User: The target is a uracil-DNA glycosylase family protein from Brevundimonas.

Target sequence: MDAERIQLEYERRQLIAPAQRWGWSFMYVPAARMTSAKVVLIGLNPGGSQLDPPNEWDYQNGENAYVDESWRGLEAGEHHLQVEVRSLFEALGVSASDVFAANLVPFRSPSWDRLPDRRGALAFGRELWRWVLSQSRARVFVSLGKRAGEEIAQLIGATLESSTAAGWGPQTIDTYRNNAGQVVLSLPHLSRFKIFGNGRTIARDHVAETARRVL

Starting binder: MEQYIEKFEEIIRDYEEAAGAAENDQEYLNALATLDFDLVNLHSAVFNAMDSGELSEEEQEAAEQLTDRIEKTMDAVKEEALALADKIDAQ

All structures and binding outcomes here are computational estimates, and none has been measured.

The binder's D89, on helix 3, forms salt bridges with target K194 and R200 and rests against G197. Should D89E be avoided?

Advisor: Yes, predicted binding drops sharply, and the start remains the running best. No reliable bound structure emerges. Glutamate keeps the charge but adds a carbon, so side-chain length probably matters here.

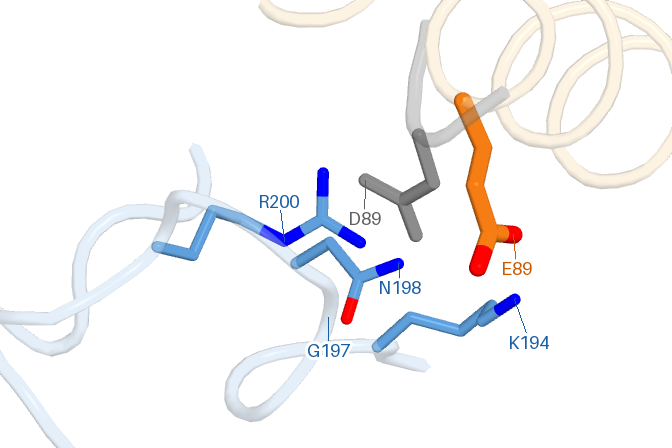
D89E is overlaid on the starting pose, with the old side chain gray, the new one orange, and target K194, G197, N198 and R200 blue. The close-ups each come from a single predicted structure, whose polar contacts are dashed; the text counts only contacts that most of the models share.

User: Binder L29 and A81 lie against target W168, N30 grazes G169, and D36 pairs with R192 and touches F193. Would the binder bind better or worse after L29F, N30D, D36E and A81L?

Advisor: Far worse, by prediction. The binder cannot be placed with confidence. Bigger side chains may crowd target W168, but no single substitution can be blamed.

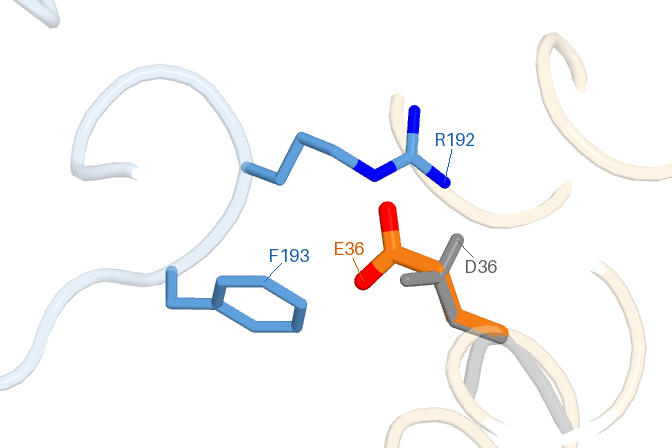
D36E is overlaid on the earlier pose beside target R192 and F193.

User: Binder F37 touches target P170, S44 hydrogen-bonds to D113, L82 touches H80, and E10 has no steady partner. Does a design with E10Q, F37W, S44T and L82F gain or lose affinity?

Advisor: It gains predicted affinity and becomes the running best, carrying all four forward. W37 covers target P170 and Q171, T44 adds a backbone hydrogen bond with D113, and F82 reaches H80, W168, R192 and K194. Q10 remains unengaged. Among other shifts, binder D89 loses its bridge to target K194 but leans on R200. The larger rings plausibly bury more surface, though the credit cannot be divided.

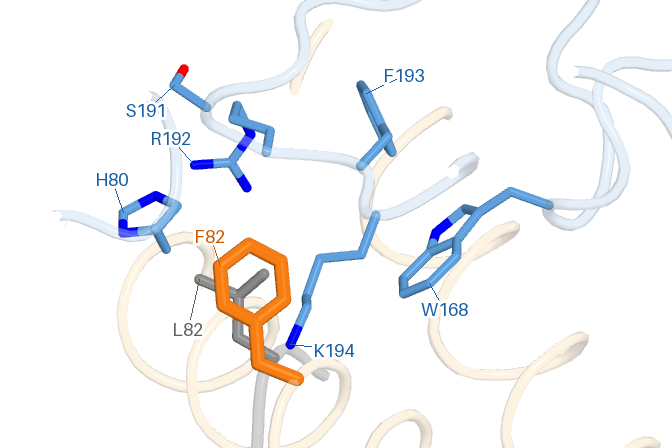
L82F is shown with target H80, W168, R192 and K194.

User: Binder E71, on helix 3, forms a salt bridge with target R114. Is it correct to say that E71R outperforms the running best?

Advisor: Incorrect; it is predicted to underperform badly and is dropped. R71 finds no steady partner, binder D68 also loses its bridge to target R114, and binder K78 sits near the like-charged target R192. Reversing the charge likely disrupts the acidic pair holding R114.

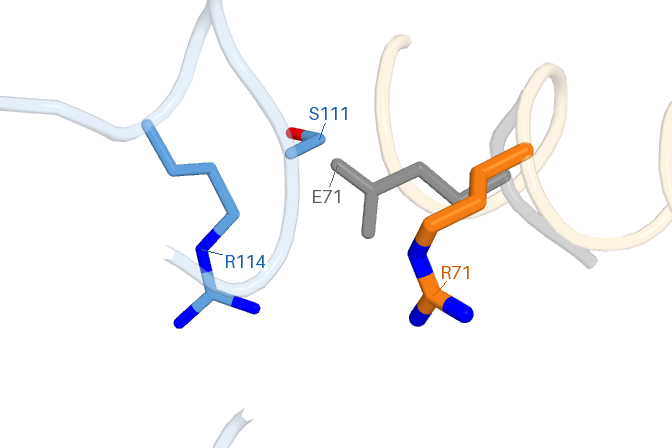
E71R is shown with target S111 and R114.

User: Binder L29 touches target W168, D36 pairs with R192, K78 hydrogen-bonds to H80 and the S191 backbone, and D89 meets N198 and R200. If L29I, D36K, K78R and D89S were the only differences from the running best, would binding remain the same?

Advisor: No, it is expected to decrease greatly, so none is kept. There is no dependable complex to inspect. Removing two acids that face target arginines, and making one a lysine, is a plausible cause.

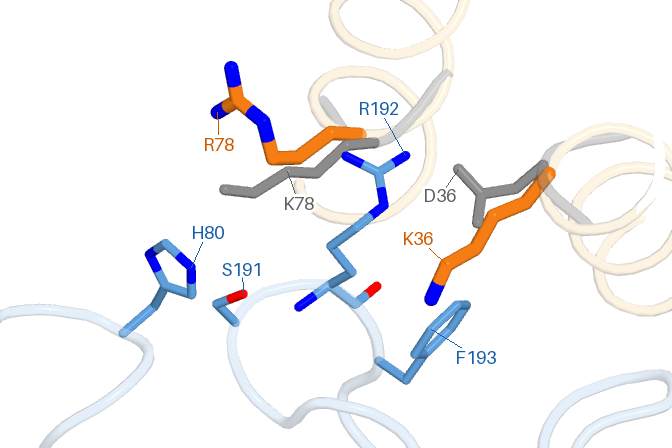
K78R and D36K are overlaid on the earlier pose near target H80, S191 and R192.

User: Binder D89 rests against target N198 and forms a salt bridge with R200. Should D89H be avoided?

Advisor: Yes, modelled binding falls steeply, and D89 stays. The design has no convincing bound arrangement. Histidine is bulkier and mostly neutral, so it probably cannot replace an acid beside that arginine.

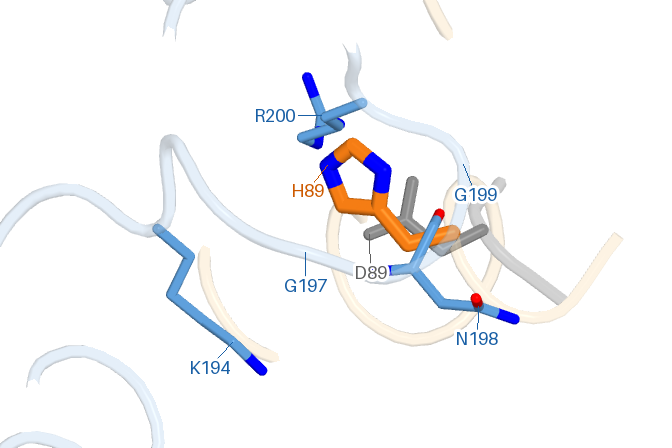
D89H is overlaid on the earlier pose near target K194, N198 and R200.

User: Binder N48, on helix 2, only brushes target R118. Would the binder bind better or worse after N48D?

Advisor: Better, the prediction says, and this becomes the running best. D48 forms a salt bridge with target R118, which binder D51 also engages. Aspartate is about the size of asparagine, so the added charge likely explains the gain.

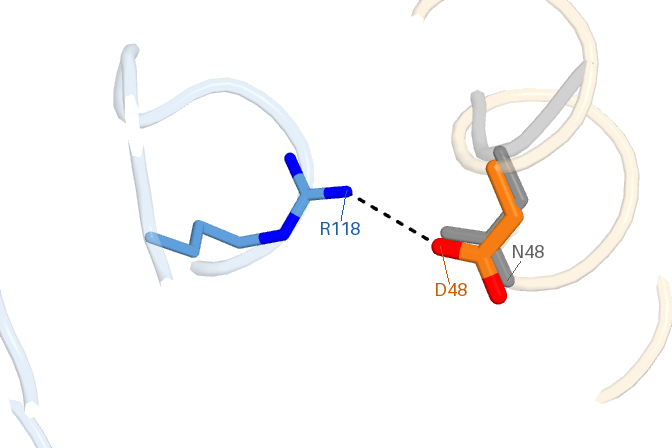
N48D is shown with target R118.

User: Binder D36, E71 and D89 pair with target R192, R114 and R200 respectively, and V40 skims R192. Explain whether a design with D36E, V40P, E71R and D89S gains or loses affinity.

Advisor: It loses much of its predicted affinity and is set aside. No trustworthy pose is found. E71R is already unfavorable alone, and a proline within helix 2 may distort it, but their shares are unknown.

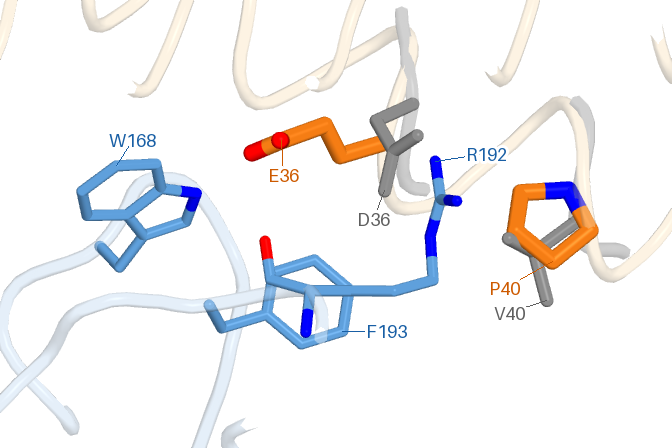
D36E and V40P are overlaid on the earlier pose near target W168, R192 and F193.

User: Binder A33 touches target W168, F47 lies on D113 and R114, F82 contacts H80, R192 and K194, and D86 pairs with K194. Is it correct that A33E, F47E, F82E and D86W together beat the running best?

Advisor: Incorrect; computed binding is far weaker, and the running best stands. The binder's placement is uncertain. Three nonpolar contact residues become charged and an acid is lost, which together probably undo much of the interface.

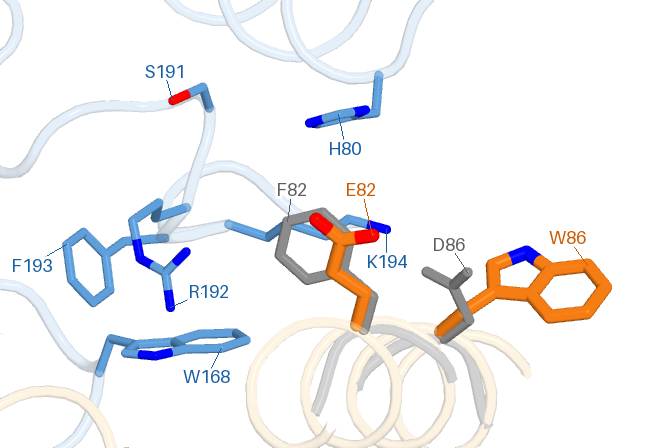
F82E and D86W are overlaid on the earlier pose near target H80, W168, R192 and K194.

User: Binder T67, on helix 3, makes only glancing contact with target R114. If T67Y were the only difference, would binding remain the same?

Advisor: No, predicted binding decreases sharply, so T67 stays. Y67 presses against target D113 and hydrogen-bonds to it, and some packing appears elsewhere. However, binder H43 loses its hold on D113, and T44 loses its backbone hydrogen bond there. The tyrosine seems to displace better partners, so new contacts need not mean improvement.

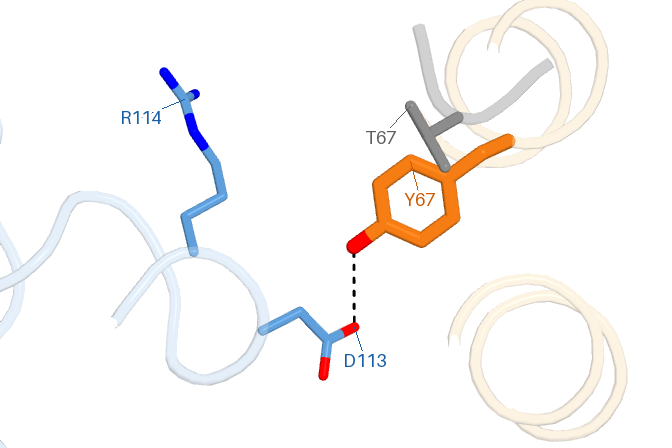
T67Y is shown with target D113 and R114.

User: Binder L29, A33 and, faintly, A81 touch target W168, while M74 lies against R192 with a backbone hydrogen bond. Should the combination of L29M, A33E, M74Y and A81P be avoided?

Advisor: Yes, expected binding drops heavily, and none carries forward. The complex is too uncertain to read. A charge beside the target's tryptophan and a proline in binder helix 3 are both suspects.

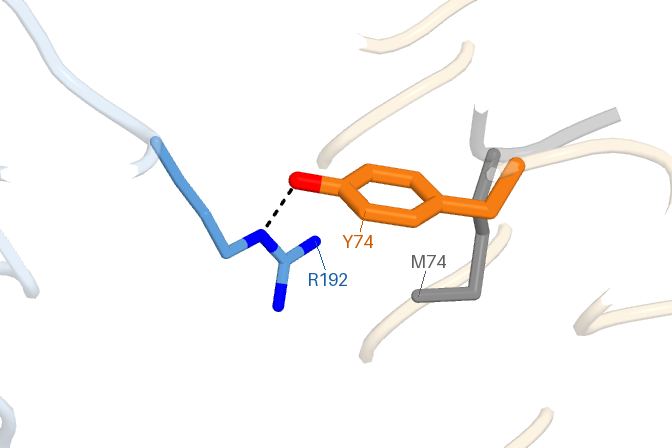
M74Y is overlaid on the earlier pose beside target R192.

User: Binder K72, on helix 3, has no lasting target contact. Would the binder bind better or worse after K72Q?

Advisor: Neither; predicted binding is similar, and the running best keeps K72. Q72 makes no steady contact either, which suggests this charge matters little to the interface.

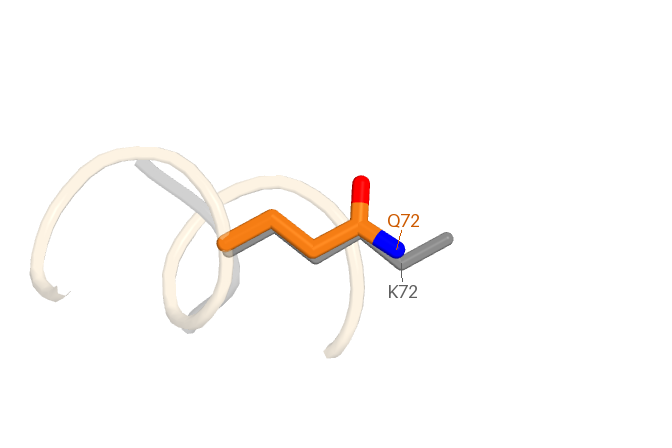
K72Q is shown with no target residue close enough to draw.

User: Binder L55 sits in a loop, without a steady target partner. Explain whether L55F gains or loses affinity.

Advisor: It gains computed affinity and joins the running best. F55 does not engage the target either, so the contacts do not explain the gain.

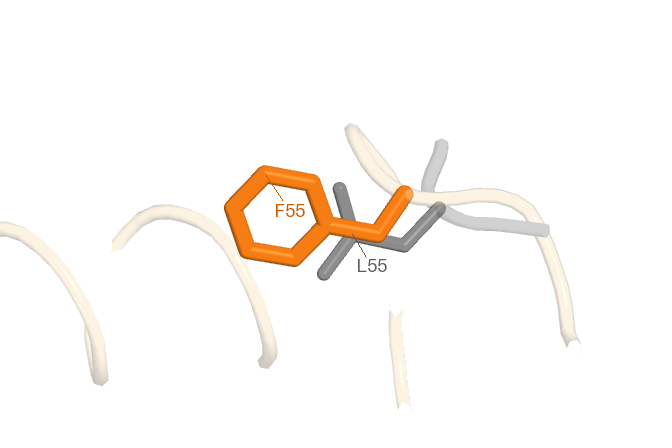
L55F is shown with no target residue nearby.

User: Binder Q26, on helix 2, also lacks a stable target contact. Is it correct to say that Q26P outperforms the running best?

Advisor: Correct; it is predicted to bind better and is kept. P26 has no steady partner, but binder D36 now also rests against target R192, and W37 reaches target F193. Proline is often tolerated near the start of a helix and might steady this one, though that is conjecture.

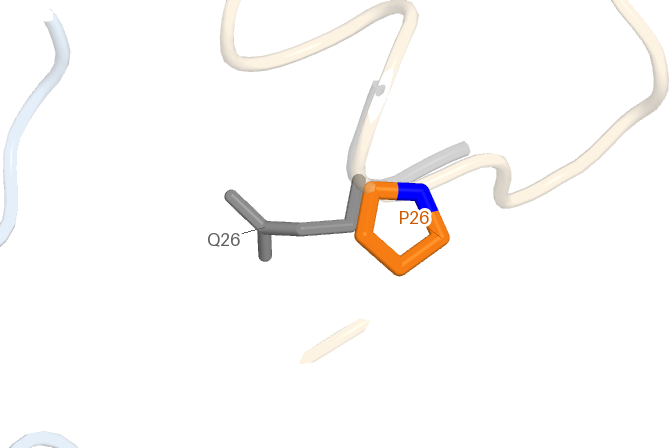
Q26P is shown without any neighboring target residue.

User: Binder D89 still touches target N198 and pairs with R200. If D89N were the only difference, would binding remain the same?

Advisor: No, modelled binding decreases greatly, so D89 is retained. No credible pose results. Asparagine keeps the size without the charge, glutamate the charge without the size, and histidine neither. All three fare badly, suggesting that the position needs both.

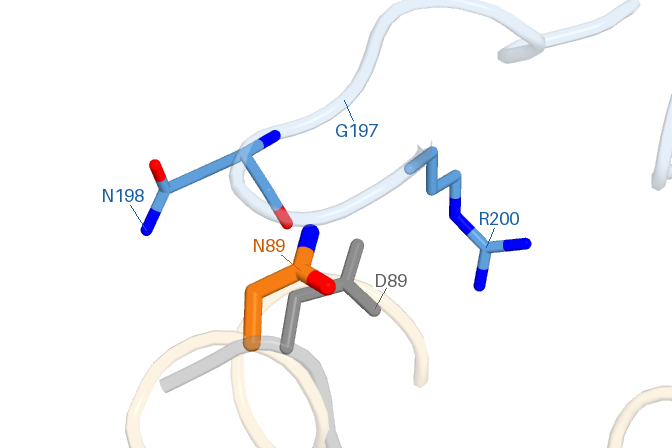
D89N is overlaid on the earlier pose near target G197, N198 and R200.

User: Binder D36, D48 and E71 pair with target R192, R118 and R114 respectively, and V40 lightly touches R192. Should a design with D36K, V40M, D48T and E71P be avoided?

Advisor: Yes, predicted binding plunges, and the running best is unchanged. No clear bound structure emerges. Losing acids opposite those arginines is a likely cause, perhaps worsened by a proline inside helix 3.

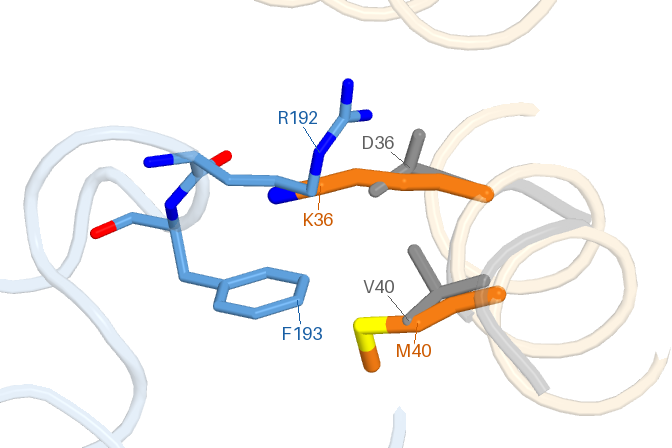
D36K and V40M are overlaid on the earlier pose beside target R192 and F193.

User: Which design is best overall, and what does this target want from a binder?

Advisor: The best carries E10Q, Q26P, F37W, S44T, N48D, L55F and L82F. It is predicted to bind far better than the start, with a confidently modelled interface.

Final binder: MEQYIEKFEQIIRDYEEAAGAAENDPEYLNALATLDWDLVNLHTAVFDAMDSGEFSEEEQEAAEQLTDRIEKTMDAVKEEAFALADKIDAQ

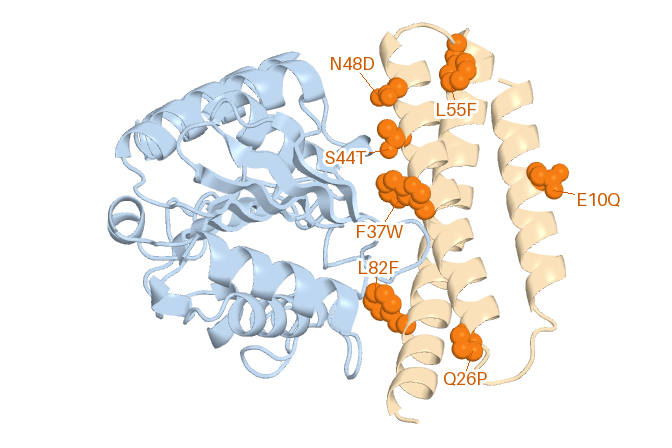
The final complex shows the target in pale blue and the binder in pale orange, with side chains that differ from the start as orange spheres.

The predictions favor binder acids facing the target's basic residues: D36 opposite R192, D48 and D51 opposite R118, D68 and E71 opposite R114, D86 opposite K194, and D89 opposite R200. Single substitutions support this at 48, 71 and especially 89, where even glutamate is disfavored.

They also favor nonpolar packing, with binder L29, A33, A81 and A85 around target W168, and aromatic rings at 37, 47 and 82 against target P170, R114 and H80 respectively. Binder M74 and K78 lie against target R192, while H43 and T44 hydrogen-bond to target D113. These roles are less certain, since none of the positions is changed alone. Away from the interface, binder P26 and F55 each improve predicted binding.

The predictions argue against reversing or removing the interface acids, and against a tyrosine at 67 that competes for target D113. Bulk or charge beside target W168 and prolines in mid-helix also look unfavorable, though that evidence comes only from combined substitutions.